An isoleucine on a loop of the target sat at the centre of the binding site, where the second and third helices of a 66-residue minibinder met around it. The target was a DUF2147 domain-containing protein from Campylobacter. All structures and outcomes described here were predicted computationally, and none was tested by experiment.

Target sequence: MRNLLLCFIVSFTYANISGYYILEKDENNKQAVVEILEYNHKYYAYALGYSDKSFHKSENKNQIFMWGLEKVDEYNFDKGKILNIKNNKIYDIAAKEEGNSLKIKIKIKVLFGPTLKWYKILDEEFKKYNFIKPDRKLILENIKKDFNE

Starting binder sequence: SQSPENQRAADRLQRRTEAQMTPEERERYQAALRRLRAGAGDGDGNPEAFRPALRTSAVFFAFLNQ

In silico complex, binder last:
């Protein structure tokens, strides 16, 4: 009787939130389009422009406004930070992937933190916006410099 | 309210963004930023007002044409 050595390779498909997202309408009825990038097991976001194609060809600097978000389990992320430029404040964030959306909880108080909803979009839909193509290499270099991961 | 450490970090991020700009771009950016902040309310005290303002912040850094 031949003994078989069984090698179980457990393959997990981890949720990867990298990609393009359209945000909910802001106070001016405009929707931001952003990209989430992964670097060194953390997630970072920069904005590309508005979905209504009000964007012009010039001056897109693609600054990181969300950083350091970490995957903590299959659908949940924590330990991120987000900058609110209107009041110049940095907030701690957590996030949960739900279907094609990413729900981002802003930690202001124990019971009072707003939730943002970012909707993932396909590359085909993203191409229709005709944004200036970001220099991802430069953006990743800036992530390394600014967040010392 | 925001800690002094976070205030310094936010200011450093703004300066690093400006360092990637020409003087003309920086002037437009700073003017747009002043206009944006002149309309700011107390987002921390009202979550419903905070959420729209944060969405605007996401796009502001990428676009200075309007």
């Amino acid at each position: 009787m031949r003994n078989l050595l069984l090698c179980f390779i457990v393959s997990f498909t981890y949720a990867n939130i990298s990609g393009y997202y359209i945000l909910e309408k802001d106070e001016n009825n405009k929707q931001a389009v952003v990209e989430i990038l992964e670097y060194n097991h953390k997630y970072y976001a920069y904005a590309l422009g508005y979905s209504d194609k009000s964007f012009h060809k010039s001056e897109n600097k693609n600054q990181i406004f969300m950083w350091g978000l970490e995957k903590v389990d299959e659908y949940n992320f924590d330990k991120g930070k987000i900058l609110n430029i209107k009041n110049n404040k940095i907030y701690d964030i957590a996030a949960k992937e739900e279907g094609n959306s990413l729900k981002i909880k802003i930690k202001i108080k124990v019971l009072f933190g707003p939730t943002l909803k970012w909707y993932k979009i396909l590359d085909e839909e993203f191409k229709k916006y005709n944004f200036i193509k970001p220099d991802r290499k430069l953006i990743l270099e800036n992530i390394k410099k600014d967040f010392n991961e | 309210s925001q800690s002094p450490e976070n205030q310094r970090a936010a200011d450093r991020l703004q300066r690093r963004t400006e360092a990637q700009m020409t003087p003309e771009e920086r002037e437009r950016y700073q003017a747009a930023l002043r206009r944006l902040r002149a309309g700011a309310g107390d987002g921390d005290g009202n979550p419903e007002a905070f959420r729209p303002a944060l969405r605007t912040s996401a796009v502001f850094f990428a676009f200075l044409n309007q």

That isoleucine was target I85. To one side, binder helix 1 lay against target W67, I90 and F147, while helix 3 ran from target Y91 and I108 across to Y50. Each trial was made on the running best, initially the starting binder, and compared with it.

Trial 1, R16H/R28E, was predicted to weaken binding. Binder R16 in helix 1 had formed a salt bridge with target D146, and R28 in helix 2 another with target E59. Histidine is mostly uncharged and glutamate would repel an acidic partner, so lost charge pairing is a plausible cause. The variant could not be placed reliably on the target, however, and neither change was kept.

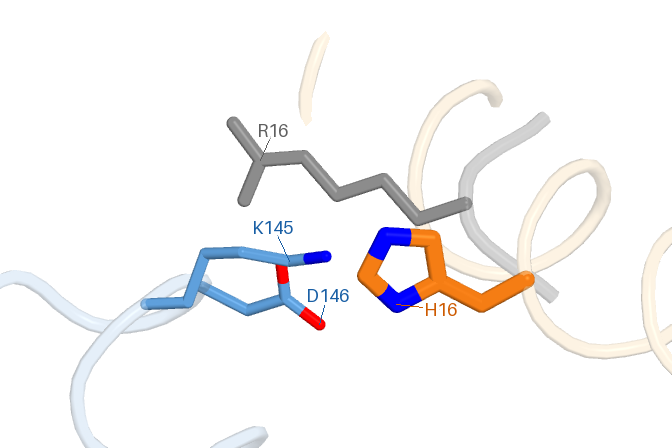
R16H beside target K145 and D146, with the old side chain in gray, the new one in orange and target residues in blue. Dashes in these pictures mark polar contacts in a single prediction; the description keeps to bonds found in a majority of the models.

With Q14R/D44E in trial 2, predicted affinity decreased sharply. Binder Q14 in helix 1 had only grazed target N88, as the loop residue D44 had grazed target K89. Such marginal contacts did not explain the loss, and the variant's binding position was too uncertain to interpret. The starting binder remained the running best.

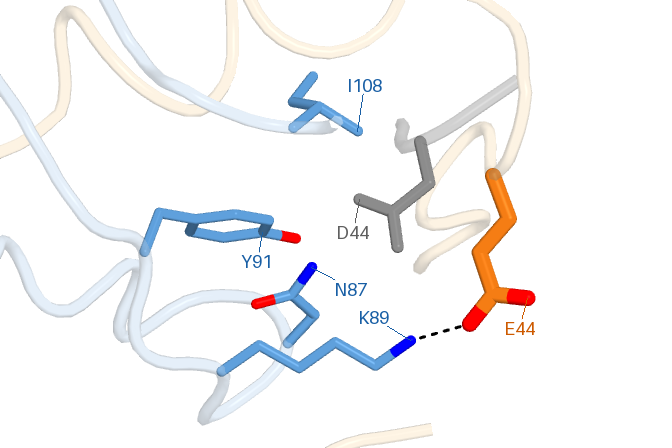
D44E with target N87, K89, Y91 and I108.

Trial 3, A9L/R55I, gave a better predicted binder. In helix 1, A9 had scarcely reached target I90, whereas leucine packed against W67, I90 and F147. In helix 3, R55 gave up a salt bridge with target E24, and isoleucine rested on target L23 instead. Both changes added nonpolar contact, which may have outweighed the lost charge pair, but the binder also shifted and neither could be credited alone. Both were carried forward.

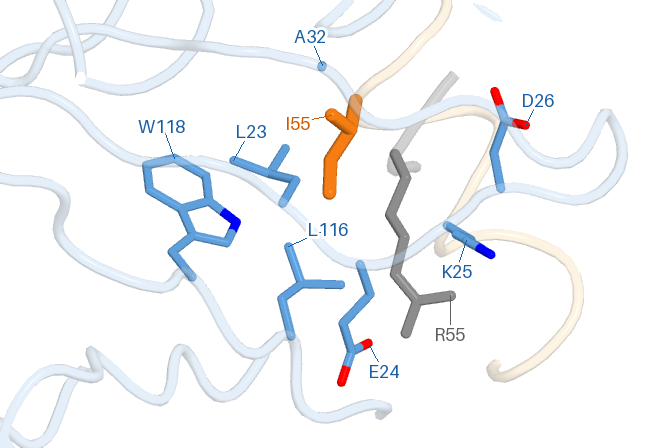
R55I among target L23, E24, D26 and neighbouring residues.

In trial 4, F50L was predicted to strengthen binding greatly. Near the start of helix 3, the phenylalanine had been touching target I108, while leucine also reached Y91 and P114. The binder shifted again, bringing its R51 against target P114 and its I55 against target E24. The smaller, branched side chain probably let this end of the helix settle more closely than a rigid ring allowed. F50L joined the running best.

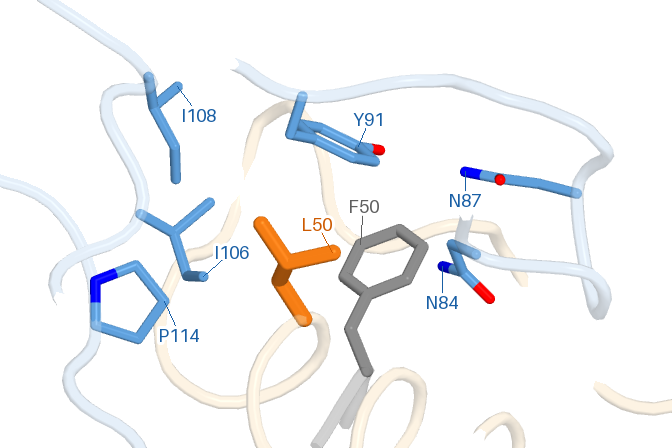
F50L with target Y91, I106, I108 and P114.

Trial 5, E25Q/F61L, left predicted affinity about the same. In helix 2, E25 had paired with target K61 while lying near the like-charged E59. Glutamine hydrogen-bonded to E59 and still touched K61, so an attraction and a repulsion disappeared together. In helix 3, leucine kept the contacts of F61 with target Q63 and F65 but lost L83 and I85. The pair was not adopted.

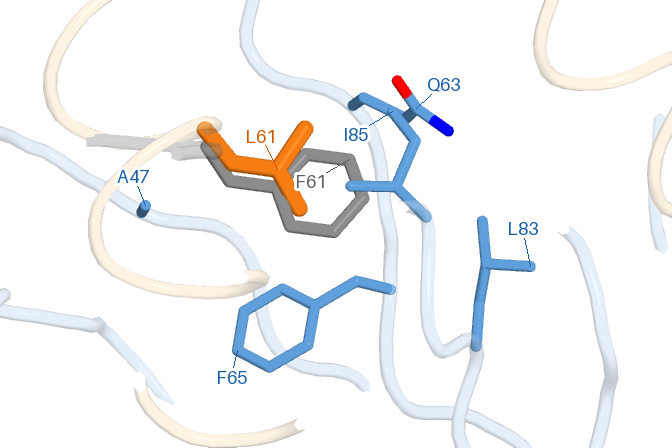
F61L with target Q63, F65, L83 and I85.

Predicted affinity increased in trial 6 with G43L/F63A. Glycine in the loop before helix 3 had made no lasting contact, whereas leucine lay against target N87. Late in helix 3, alanine still touched target Y50, suggesting that the ring of F63 was dispensable. Binder R37 also gained a hydrogen bond to target N88. Better support around target N87 and N88 may have helped, although the changes were not tested separately. Both entered the running best.

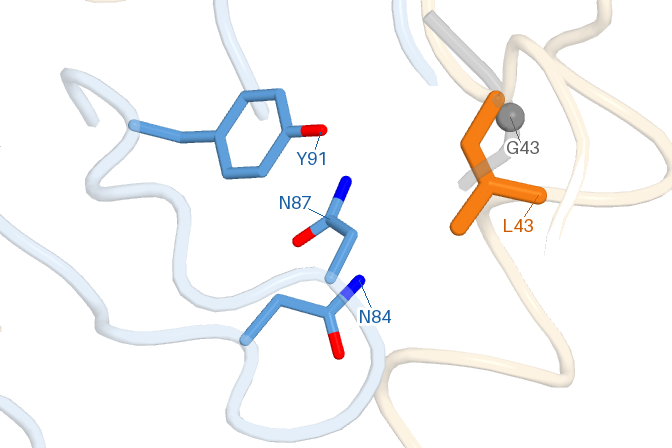
G43L beside target N84, N87 and Y91.

Trial 7, Q2D/F61L, was predicted to be tolerated, with no clear gain. Near the binder's N terminus, Q2 had hydrogen-bonded to the backbone of target N88 and I90. Aspartate, whose side chain cannot donate such bonds when charged, kept only the contact with target K89, though a new backbone bond from binder S1 to target I90 perhaps compensated. Binder L61 again fell short of target L83 and I85. The running best was unchanged.

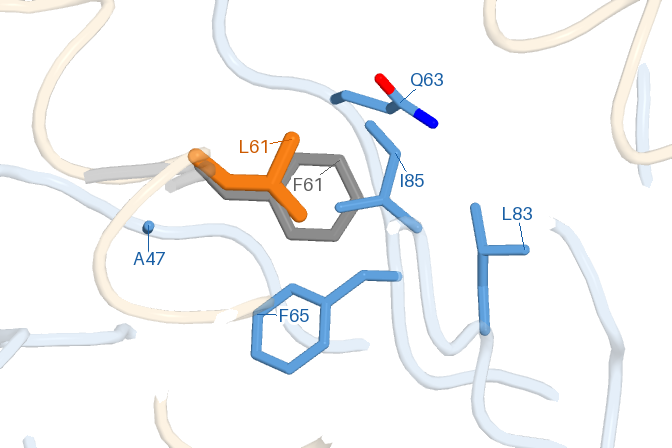
F61L among target A47, Q63, F65, L83 and I85.

L13N/A62M, in trial 8, made a far poorer predicted binder. In helix 1, L13 had packed against target W67, D146 and F147, and the polar asparagine all but withdrew from this largely aromatic patch. In helix 3, A62 had fitted against target A32, G49 and Y50, whereas methionine lay against A47, L48 and F55. Lost hydrophobic packing, crowding at a site suited to alanine, or both could account for the result. The changes were discarded.

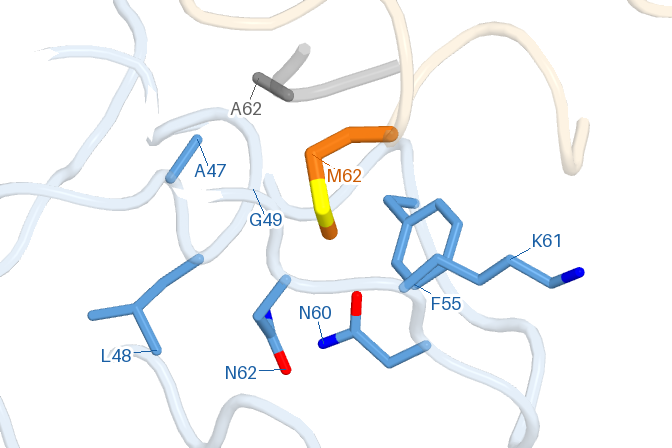
A62M with target A47, L48, G49 and F55.

Trial 9, L54F, made little difference to predicted affinity. Leucine in helix 3 had touched target N84, I106 and L116, and phenylalanine added I82 and Y91. Binder A58, however, lost contact with target F65. The site apparently had room for a larger hydrophobic group without rewarding it, and L54 was retained.

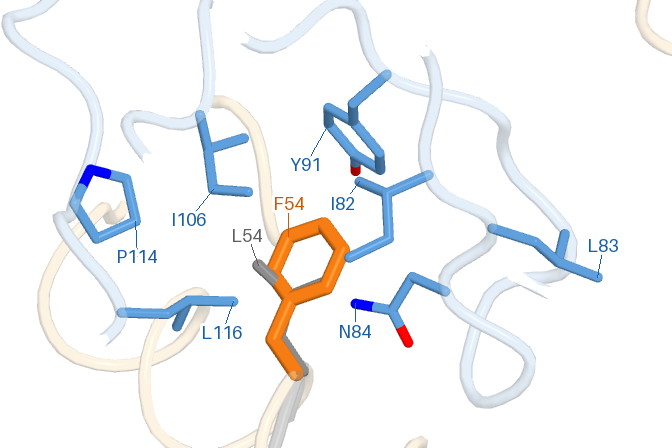
L54F among target I82, N84, Y91, I106 and L116.

In trial 10, L50F, predicted affinity was much lower. Binder L50 had been resting on target Y91 and P114, and the restored ring touched I106 and I108 as well. Yet neighbouring R51 lost its contact with target P114 and its hydrogen bond to the backbone of target T115. Together with trial 4, this suggested that the ring made its contacts at the expense of the surrounding fit. Leucine stayed.

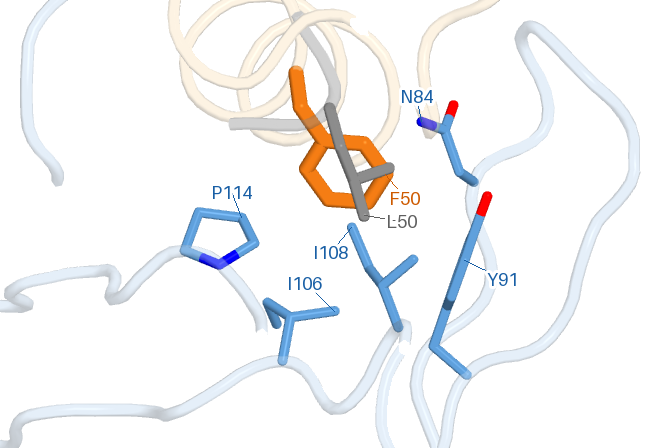
L50F with target N84, Y91, I106, I108 and P114.

R51Y was predicted to be roughly neutral in trial 11. The helix 3 arginine had formed a salt bridge with target E24 and bonded to the backbone of T115. Tyrosine instead hydrogen-bonded to E24, kept the contact with target P114 and added L116. A ring bearing a hydroxyl seemed to serve this mixed polar and nonpolar surface about equally well. The running best kept R51.

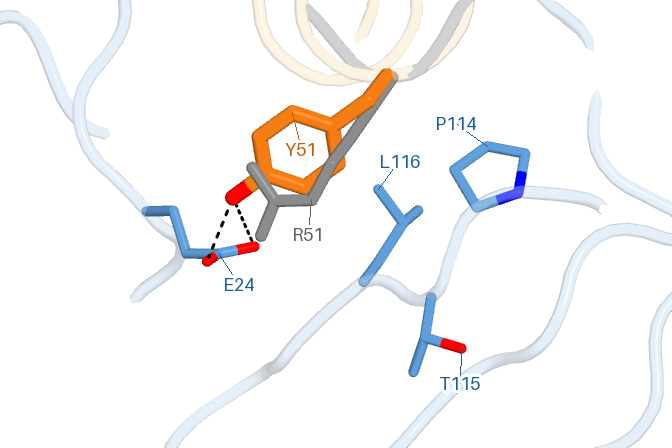
R51Y beside target E24, P114, T115 and L116.

Trial 12, L13Y/Y29S, was predicted to be damaging. Binder Y13 touched the same target residues as leucine had, but along helix 1, L9 lost target F147 and R16 lost its hydrogen bond to target N142. The bulkier ring may have displaced these neighbours. In helix 2, Y29 had only brushed target Q63 and serine made no consistent contact, although removing a ring could also have loosened the binder's own fold. Neither change was kept.

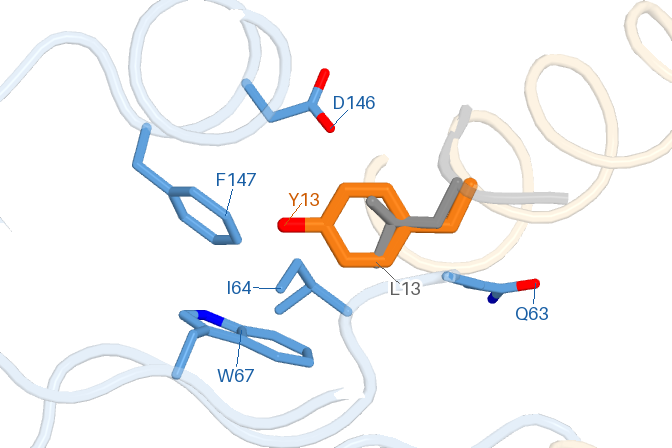
L13Y with target W67, D146 and F147.

Trial 13 applied E25Q/F61L to the newer running best, and predicted affinity again hardly moved. Binder Q25 exchanged the salt bridge with target K61 for a hydrogen bond to E59. This time binder L61 held target F65 and I85 while losing Q63 and L83. As in the earlier F61L variants, binder S57 lost its hydrogen bond to the backbone of target L83. The pair was set aside.

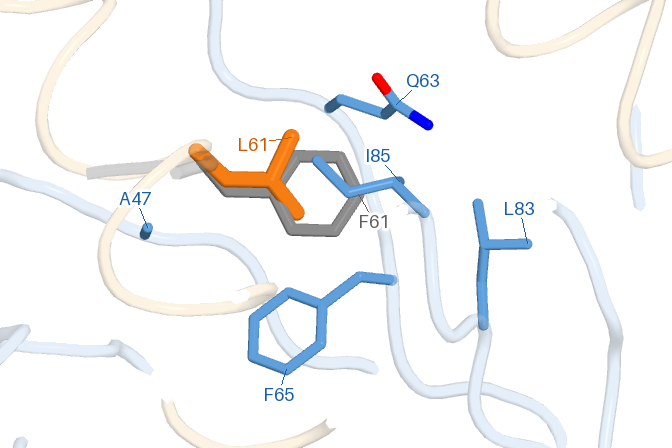
F61L near target Q63, F65, L83 and I85.

In trial 14, R37A/L43Y gave a comparable predicted binder. R37 in helix 2 had hydrogen-bonded to target N88 and the backbone of I85, while alanine made only a glancing contact with K86. In the binder loop, tyrosine lay against target N87 as leucine had. The contacts did not make clear why losing those bonds cost so little. The variant was not carried forward.

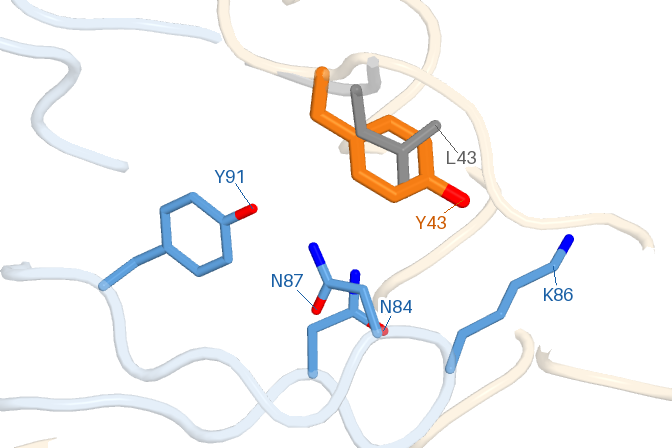
L43Y beside target N84, K86, N87 and Y91.

T56E/F61L, trial 15, was predicted neither to strengthen nor to weaken binding appreciably. In helix 3, T56 had hardly reached target D26, whereas the longer, acidic glutamate formed a salt bridge with target K86. Binder L61 kept only target Q63 and F65. Since the other F61L variants were also neutral, the new bridge probably added little, as is common for charge pairs exposed to water. The running best stood.

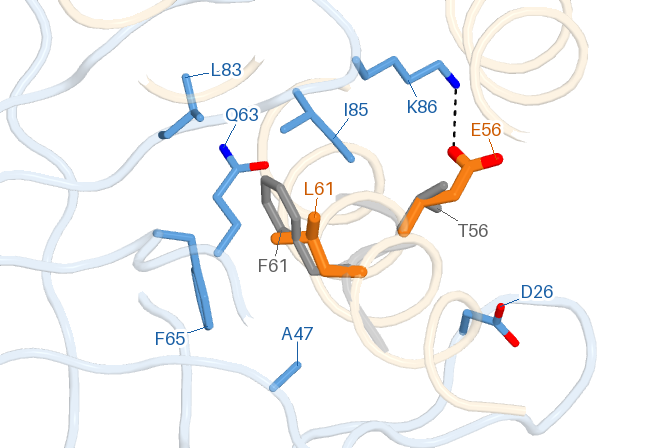
T56E and F61L with target D26, Q63, F65, I85 and K86.

Predicted affinity also held steady with A10V/I55H in trial 16. Valine in helix 1 touched target I90, just as alanine had. In helix 3, histidine kept the contacts of I55 with target E24 and D26, added L23 and L116, and hydrogen-bonded to W118. Losses elsewhere, including the bond from binder D11 to target N88, may have offset these additions. Neither change was adopted.

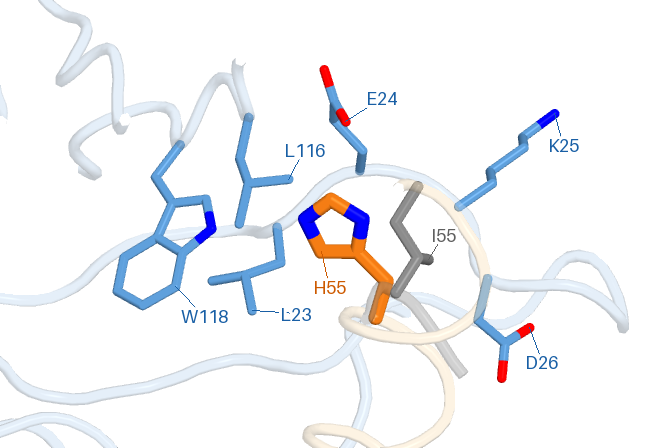
I55H among target L23, E24, D26, L116 and W118.

Trial 17, L33V/Q66Y, was predicted to be tolerated without advantage. Shortening L33 in helix 2 removed its contact with target I85. At the binder's C terminus, Q66 had touched target Y50, and tyrosine extended to G49, K53 and H56 while hydrogen-bonding to the backbone of Y50 and K53. A gain may have cancelled a loss, or both changes may have mattered little. They were not retained.

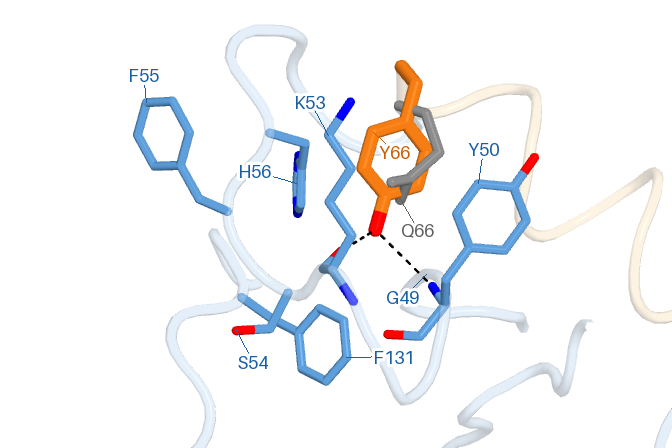
Q66Y with target G49, Y50, K53 and H56.

The best design overall was that of trial 6, which carried A9L/G43L/F50L/R55I/F63A. Its predicted affinity was far higher than that of the starting binder, and its interface was modelled with confidence.

Final binder sequence: SQSPENQRLADRLQRRTEAQMTPEERERYQAALRRLRAGAGDLDGNPEALRPALITSAVFFAALNQ

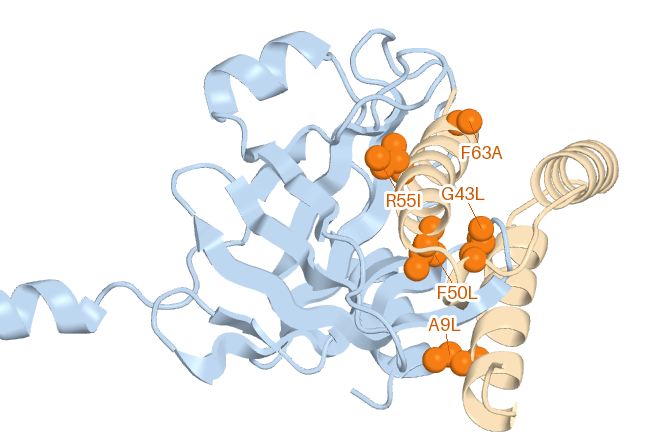
The whole final complex, with the target in pale blue, the binder in pale orange and side chains that differ from the start as orange spheres.

Taken together, the predictions favored moderately sized hydrophobic side chains on this target. The clearest case was leucine at binder position 50, against target Y91 and P114. Paired changes also supported leucines at binder positions 9 and 13 on the patch around target W67 and F147, leucine at 43 beside target N87, isoleucine at 55, and alanines at 62 and 63 against target Y50. Binder position 54 accepted leucine or phenylalanine, as did 61 in paired changes, and 51 accepted arginine or tyrosine opposite target E24. Around target I85, variants that gave up individual contacts were tolerated.

Above all, the predictions disfavored phenylalanine at binder position 50. With less certainty about which change was responsible, they also argued against asparagine or tyrosine at 13, methionine at 62, serine at 29, replacing the arginines at 16 and 28 together, and the pair Q14R/D44E. They tended to favor a side chain that filled its site while leaving its neighbours in place over a larger one that simply touched more of the target.